Mutations in a minibinder against rubrerythrin

The target is rubrerythrin from Eubacteriales: MHLTMNDVLDVAIKSEESSYHFYKDMAVKAQNSETKKVLEKLAQDEKDHLEYLLWLKSGEPINDEVYFDGFEEAGELKPEMTPKEVLTIAIQREDAAAKMYSQMADIFKGQPEKKFIFERMAREEGHHGQAVTQMMDQF

The starting binder is a 91-residue minibinder: GEEEEEEEVREIQKRLRRVAMRRLRALAERLEETRRRAEEGEDEEEAEEEEEELFDAYDIVTRVFFFLMRALRSSGGDSEVIRLVLRFLRQ

The two are predicted to dock like this:
């Protein structure tokens, strides 16, 4: 799929908005204080990612066309899901986000300051997956 | 008035963005060089340690930059916040 670099940023922005609300909603519903704290941190990290993306987009439009595979669609939350099922979706979202940011780092390799922002985001999404896996082991 | 205060905050934000991007670009260039050394097989263990240090520095710069940007947005140009930002810009 051929998109402009700004279009790729818009895809990431929408993904981060979805992940922010996902973790924020989970944190509101969490009954264990330690779990709530981890979820609130994950939500804040996703909000920080959203701010990074909006900041990168706020400069001059980047109209260069690039190839972008898209990203894997994570599963949707359903009201009947158990806590383990919800956390499994969270792990899927983190895996998809890490792959997306790794691809973006390659897309932006000609702009090293942007490339490493995306590499940092990919590393953080990997750490998110580990944190969620640890929470799931406690259920 | 209010229009002039908003323009001053916008100009400080632009300067903060430029300074942050310059510092991040310098760190990114060092990261690229460190990776080139590792790919060529030179001092692989030292390169890994340097890469982690550079990523940590990169993370600090981004976190400080976004902290200052958030402070400017929420304060509406409070004089104490502006002084903190100007101190950062002089570094």
């Amino acid at each position: 799929m051929h998109l402009t670099m700004n279009d790729v940023l818009d895809v990431a922005i929408k993904s981060e908005e979805s992940s922010y609300h996902f973790y924020k909603d989970m944190a509101v519903k969490a009954q264990n204080s330690e779990t709530k704290k981890v979820l609130e941190k994950l939500a804040q990290d996703e909000k920080d990612h959203l701010e990074y993306l909006l900041w990168l987009k706020s400069g001059e439009p980047i109209n260069d066309e690039v190839y972008f595979d898209g990203f894997e669609e994570a599963g949707e939350l359903k009201p009947e899901m158990t806590p383990k099922e919800v956390l499994t979706i969270a792990i899927q979202r983190e895996d998809a986000a890490a792959k997306m940011y790794s691809q973006m780092a390659d897309i932006f390799k000609g702009q090293p300051e942007k490339k490493f922002i995306f590499e940092r985001m990919a590393r953080e999404e990997g750490h998110h997956g580990q944190a969620v896996t640890q929470m799931m082991d406690q259920f | 008035g209010e229009e002039e205060e908003e323009e001053e905050v916008r100009e400080i934000q632009k300067r903060l963005r430029r300074v942050a991007m310059r510092r991040l670009r310098a760190l990114a260039e060092r990261l690229e060089e460190t990776r080139r050394r590792a790919e060529e097989g030179e001092d692989e263990e030292e390169a890994e340690e340097e890469e982690e240090e550079l990523f940590d520095a990169y993370d600090i710069v981004t976190r400080v930059f976004f902290f200052l940007m958030r402070a400017l947005r929420s304060s509406g140009g409070d004089s104490e916040v502006i002084r903190l930002v100007l101190r950062f810009l002089r570094q």

The site lies on the target's helices. It offers the aromatic and nonpolar side chains of Y52, W55, L56, P112, F116 and I117, along with acidic D48, E51, E113 and E119 and basic K115, R120 and R123. The binder meets it with helices 1 and 2. Below, target residues are always called so, and all others are the binder's.

Every structure and every effect on binding here comes from computation, not experiment. Each design is made from the running best, initially the starting binder, and compared with it. Mutations carry forward only when a design becomes the running best.

Q: Do R25Y, F55Y and T62E together weaken or strengthen binding to the target?

A: They weaken predicted binding. In the starting binder, R25 on helix 1 forms a salt bridge with target E113. On helix 2, F55 rests against target F116, E119 and R123, and T62 grazes target Y52 and R120. The variant cannot be placed reliably on the target, so there are no new contacts to explain the loss.

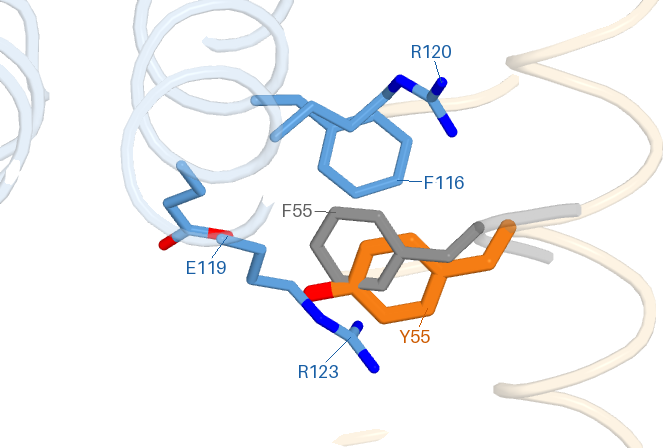
F55Y near target F116, E119, R120 and R123, with the old side chain gray, the new one orange and target residues blue. Here and below, any dashes link polar atoms that lie close in one sampled model; some don't hold up in repeat predictions, and the text doesn't count them.

Q: Is the F55I variant a stronger binder?

A: No, it is predicted to bind about as well, and the running best stays. Isoleucine keeps the contact with target F116 but gives up target E119 and R123. This suggests that nonpolar contact with that ring is the position's main job in the starting binder.

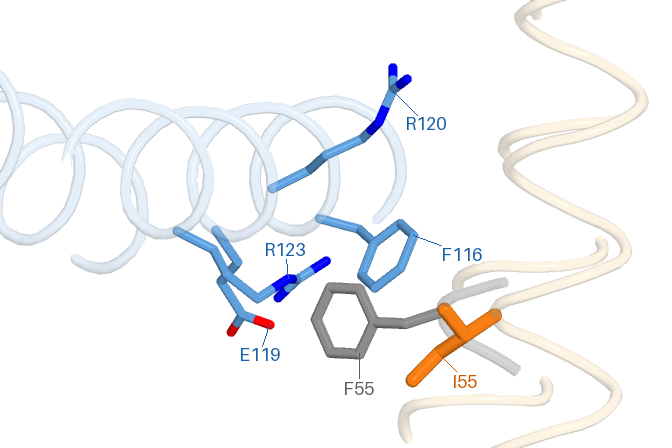
F55I beside target F116, E119, R120 and R123.

Q: Say whether combining E29L, Y58G and F66M hurts or helps binding to the target.

A: It helps greatly in the prediction, and this design becomes the running best. On helix 1, L29 reaches target P112, where E29 has no lasting partner. On helix 2, Y58 gives up its packing against target F116 and I117 and its hydrogen bonds to the target backbone, while the backbone of G58 bonds to target R120. M66 keeps the contacts of F66 with target E51, Y52 and W55. Removing the bulky tyrosine may let the helices settle better, but no one mutation can take the credit.

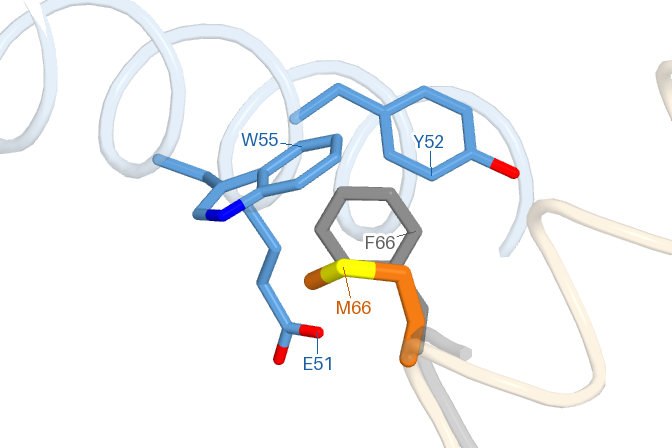
F66M beside target E51, Y52 and W55.

Q: Do L24V, G58D and R70M make this a weaker binder of the target?

A: Yes, much weaker in the model. V24 keeps target I117 but trades target F116 for E113. D58 forms a salt bridge with target R120 in place of the backbone hydrogen bond. Neutral M70, on helix 2, cannot replace the arginine's salt bridges with target D48 and E51. The new charge pair evidently does not offset the combined losses.

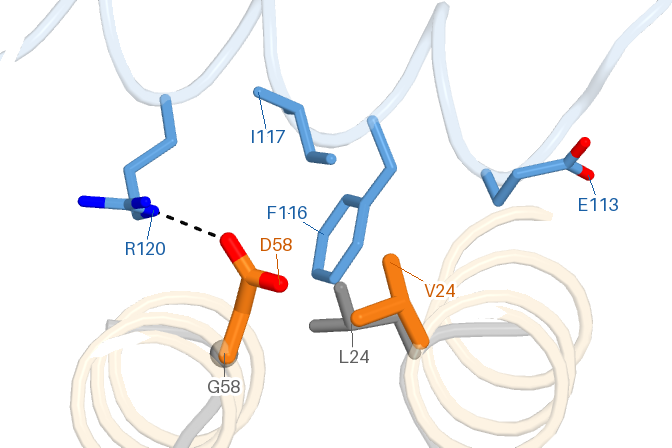
L24V and G58D with target E113, F116, I117 and R120.

Q: Is the R17F variant a weaker or stronger partner for the target?

A: Far stronger, the prediction says, and it becomes the running best. On helix 1, R17 contacts target W55, hydrogen-bonds to the backbone of target G59 and pairs with target E60. F17 instead lies against target W55 and L56, a nonpolar patch that plausibly suits a ring better than a charge. Elsewhere, Q13 now meets target W55, and T62 and F65 engage target Y52.

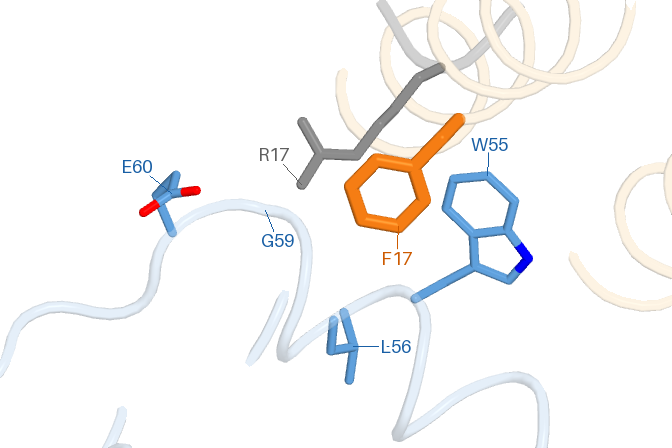
R17F with target W55, L56, G59 and E60.

Q: Do L24V, M69V and R70H weaken or strengthen binding to the target?

A: They sharply weaken computed binding. V24 still touches target F116 and I117, and V69 on helix 2 still touches target W55. H70, shorter than arginine and mostly uncharged, loses the salt bridges to target D48 and E51. That is the likeliest cause, though this design does not isolate it.

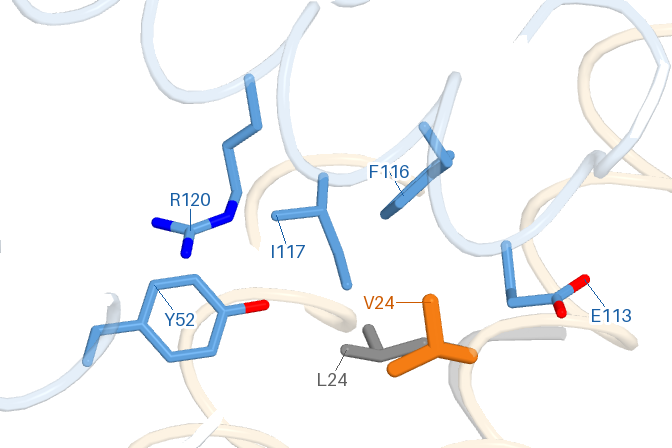
L24V among target Y52, E113, F116, I117 and R120.

Q: Is the F17L variant a stronger binder?

A: No, it is predicted to be a much weaker one. Leucine makes no lasting contact where phenylalanine covers target W55 and L56, and L27 and A28 also lose target F116. Being nonpolar is apparently not enough at position 17, where the ring's reach and flat face seem to matter.

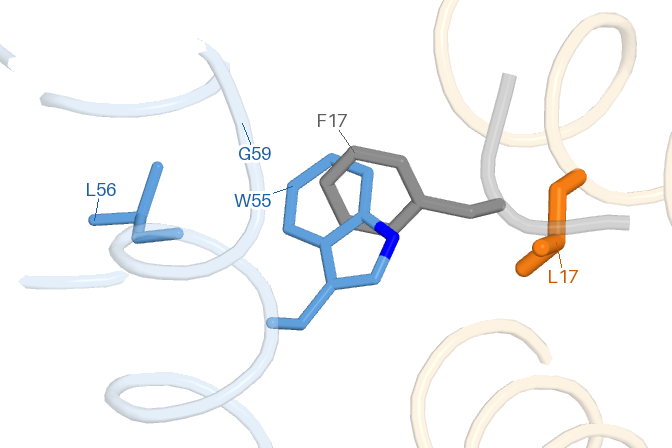
F17L near target W55, L56 and G59.

Q: Say whether the set G1S, M69V and R70H hurts or helps binding to the target.

A: It hurts modelled binding badly. Position 1 lies in a loop and has no lasting target contact before or after. V69 stays against target W55, while H70 only brushes target E51 and forms no salt bridge. The large loss recurs with L24 intact, which points to the shared M69V and R70H.

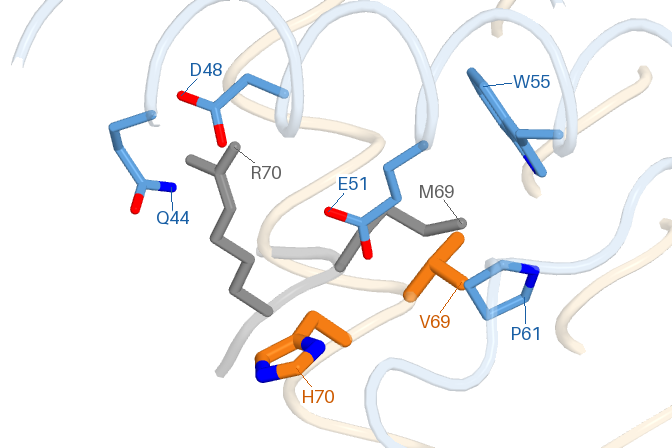
R70H and M69V with target Q44, D48, E51 and W55.

Q: Do Q13W, L27M and R35K make this a weaker binder of the target?

A: Yes, far weaker by prediction. All three sit on helix 1. In the running best, Q13 touches target W55, L27 touches target F116, and R35 pairs with target E119 while lying near the like charge of target K115. The variant has no trustworthy modelled placement, so contacts cannot assign the blame.

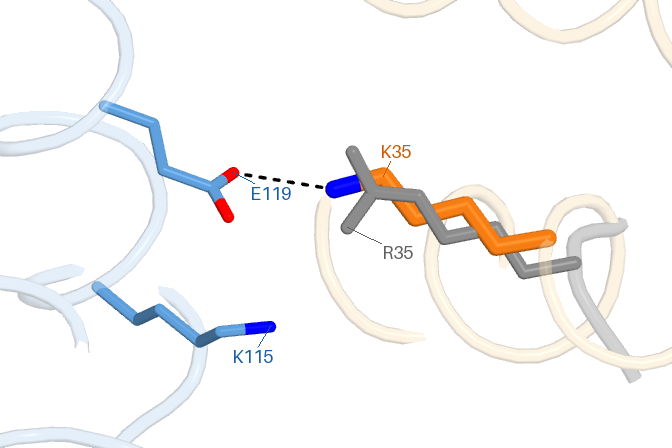
R35K with target K115 and E119.

Q: Is the variant with Q13W alone a weaker or stronger partner for the target?

A: Much weaker, it appears from the model. Tryptophan contacts target W55 just as glutamine does, so the local contacts do not explain the drop. Farther off, T62 loses its hydrogen bond to target Y52 and R25 leaves target P112, hinting that the large ring disturbs the wider fit.

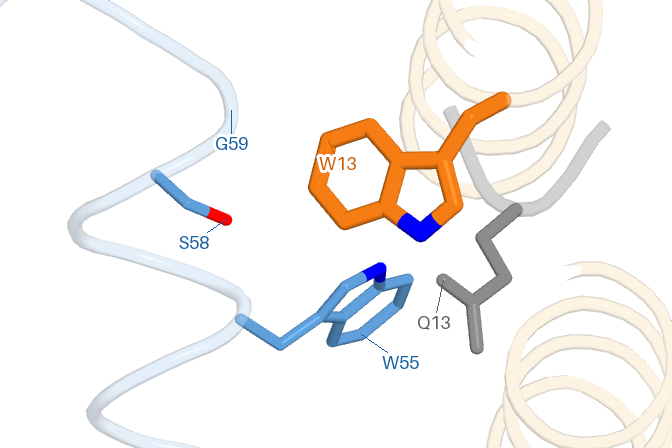
Q13W beside target W55, S58 and G59.

Q: Does Q13Y weaken or strengthen binding to the target?

A: It greatly weakens predicted binding. Tyrosine fails to keep the glutamine's contact with target W55. F17 also loses target L56, M21 loses target I117, and G58 loses its bond to target R120. Both aromatic replacements fare poorly, so position 13 seems to prefer a slimmer side chain despite the neighboring tryptophan.

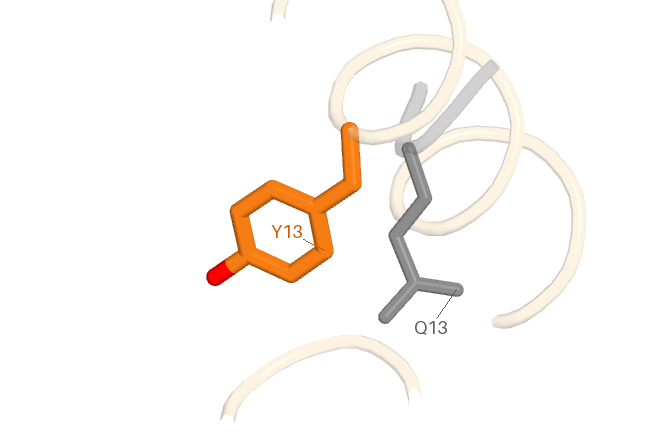
Q13Y, with the old binder laid onto the new pose and no target residue close enough to draw.

Q: Is the variant with L24R, R25K and R35Y a stronger binder?

A: No, it is computed to be weaker. R24 hydrogen-bonds to the backbone of target E113 but leaves target F116, and K25 loses the salt bridge to target E113. Y35 swaps a salt bridge for hydrogen bonds to target E119 and R123 and contact with target F116. The binder shifts as a whole. A charge beside nonpolar target I117 may be costly, but the effects cannot be separated.

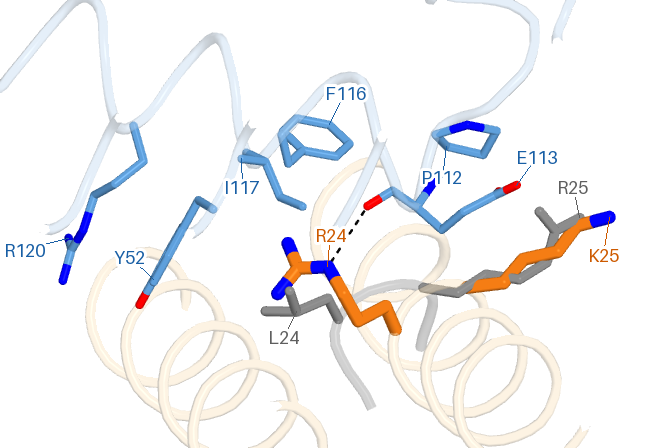
L24R and R25K with target P112, E113, F116 and I117.

Q: Say whether combining K14Q, R35K and F65Y hurts or helps binding to the target.

A: It hurts a great deal in the prediction. On helix 1, Q14 loses the lysine's faint touch on target W55, and K35 keeps the salt bridge to target E119. The clearest change is on helix 2, where F65 nestles against target Y52 and W55 but Y65 only skims the tryptophan. T62 also loses its hydrogen bond to target Y52.

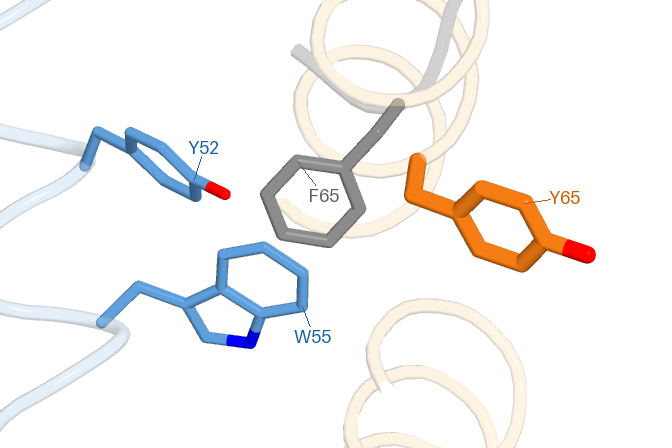
F65Y beside target Y52 and W55.

Q: Does R70F make this a weaker binder of the target?

A: Yes, it is expected to be much weaker. Phenylalanine has no charge to offer target D48 and E51, and it finds no other lasting partner. This single mutation isolates position 70, and it supports the inference that lost salt bridges also harm the designs carrying methionine or histidine there.

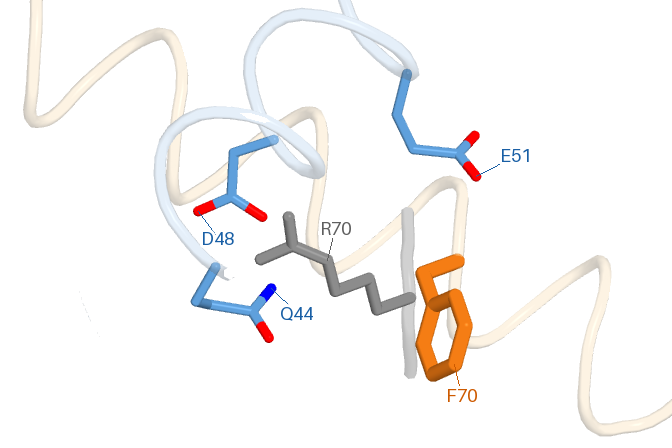
R70F near target Q44, D48 and E51.

Q: Is the variant with F65Y alone a weaker or stronger partner for the target?

A: Weaker, according to the model. Tyrosine again loses target Y52 and makes only glancing contact with target W55, perhaps because its hydroxyl fits poorly against those rings. The loss is smaller than with K14Q and R35K included, suggesting that one or both add a cost.

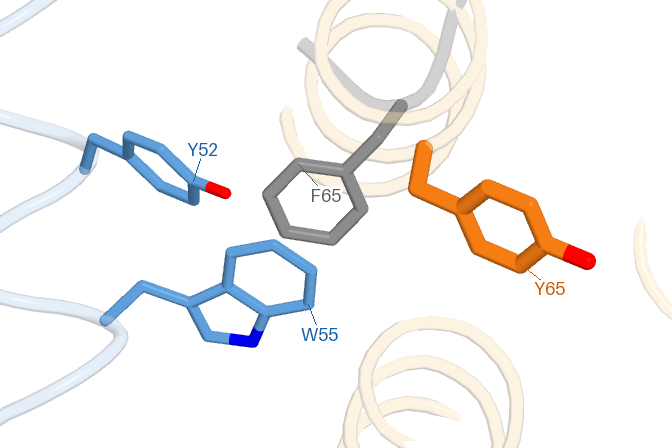
F65Y with target Y52 and W55.

Q: Do L27M, L29Y and L31Y weaken or strengthen binding to the target?

A: They weaken modelled binding. These helix 1 positions keep their partners, target F116 for 27 and 31 and target P112 for 29. However, F55 loses target F116, and E32 comes near the like charge of target E119 while pairing with target K115. The larger side chains may displace neighbors that the leucines accommodate.

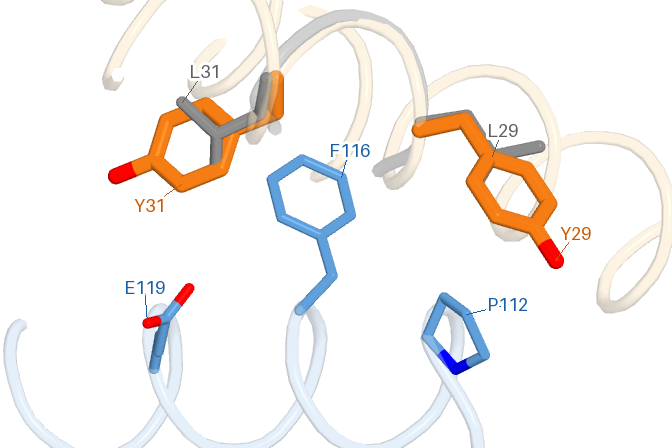
L31Y and L29Y with target P112, F116 and E119.

Q: Is the variant with R25Q, E32Q and F55V a stronger binder?

A: No, its predicted binding is weaker. Q32 makes firmer contact with target P112, but Q25 loses the salt bridge to target E113. V55 scarcely reaches target F116 and R123, part of the patch that phenylalanine covers. Since isoleucine is tolerated in the starting binder, valine may be just too short, though the lost charge pair could matter as much.

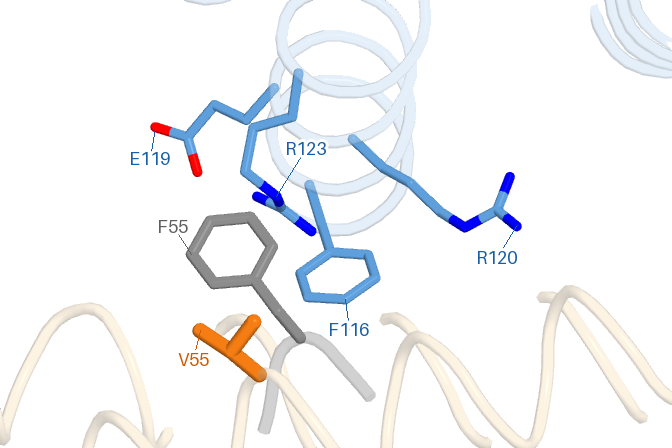
F55V near target F116, E119, R120 and R123.

Q: Say whether M69N hurts or helps binding to the target.

A: It hurts computed binding. Methionine lies against target W55, which the shorter, polar asparagine hardly reaches, and neighboring R70 loses its salt bridge to target D48. A nonpolar side chain probably suits the tryptophan better.

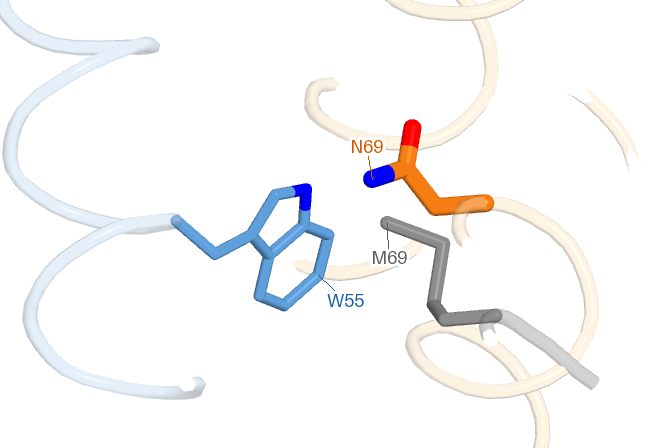
M69N beside target W55.

Q: Do M21N, R25I and L31W make this a weaker binder of the target?

A: Yes, far weaker in the prediction. On helix 1, M21 spans target L56, E113 and I117, whereas N21 merely grazes the glutamate. I25 touches target E113 but cannot pair with its charge. W31 spreads from target F116 onto target K115 and E119, while R35 loses its salt bridge there. Any of these changes could contribute.

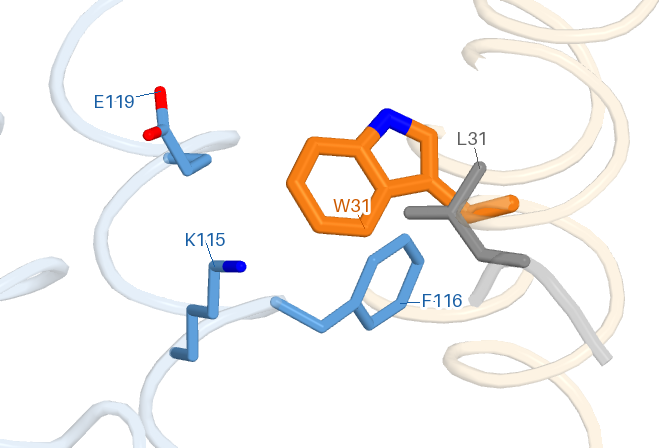
L31W with target K115, F116 and E119.

The best design overall carries R17F, E29L, Y58G and F66M, and is predicted to bind far better than the start: GEEEEEEEVREIQKRLFRVAMRRLRALALRLEETRRRAEEGEDEEEAEEEEEELFDAGDIVTRVFMFLMRALRSSGGDSEVIRLVLRFLRQ

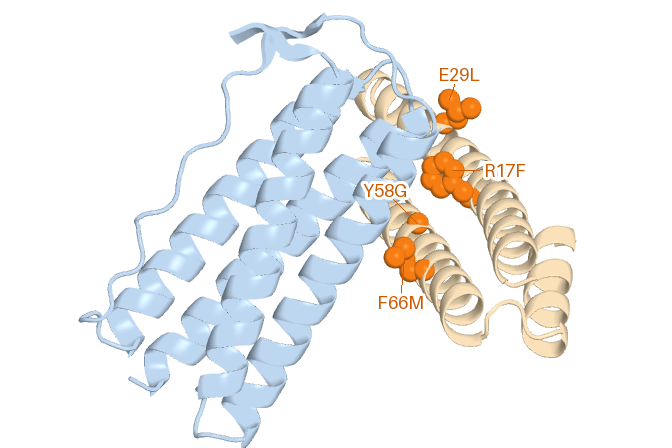
The whole final complex, with the target pale blue, the binder pale orange and the side chains at R17F, E29L, Y58G and F66M as orange spheres.

The predictions favor a binder that covers two nonpolar patches with well-fitted side chains. Around target Y52, W55 and L56, they favor phenylalanine at 17, the clearest single gain, along with phenylalanine at 65, methionine at 69 and glutamine at 13. Around target P112, F116 and I117, the interface rests on M21, L24, L27, A28, L29, L31 and F55, with isoleucine tolerated at 55 in the starting binder. L29, G58 and M66 are favored as a set, with their separate shares unknown.

Around those patches, the predictions favor complementary charges. Arginine at 70, facing target D48 and E51, has the best support. R25, R35 and D59 pair with target E113, E119 and R120 respectively, though none is tested alone. The changes to avoid are losing the charge at 70, large aromatics at 13, leucine at 17, a hydroxyl at 65 and a short polar side chain at 69.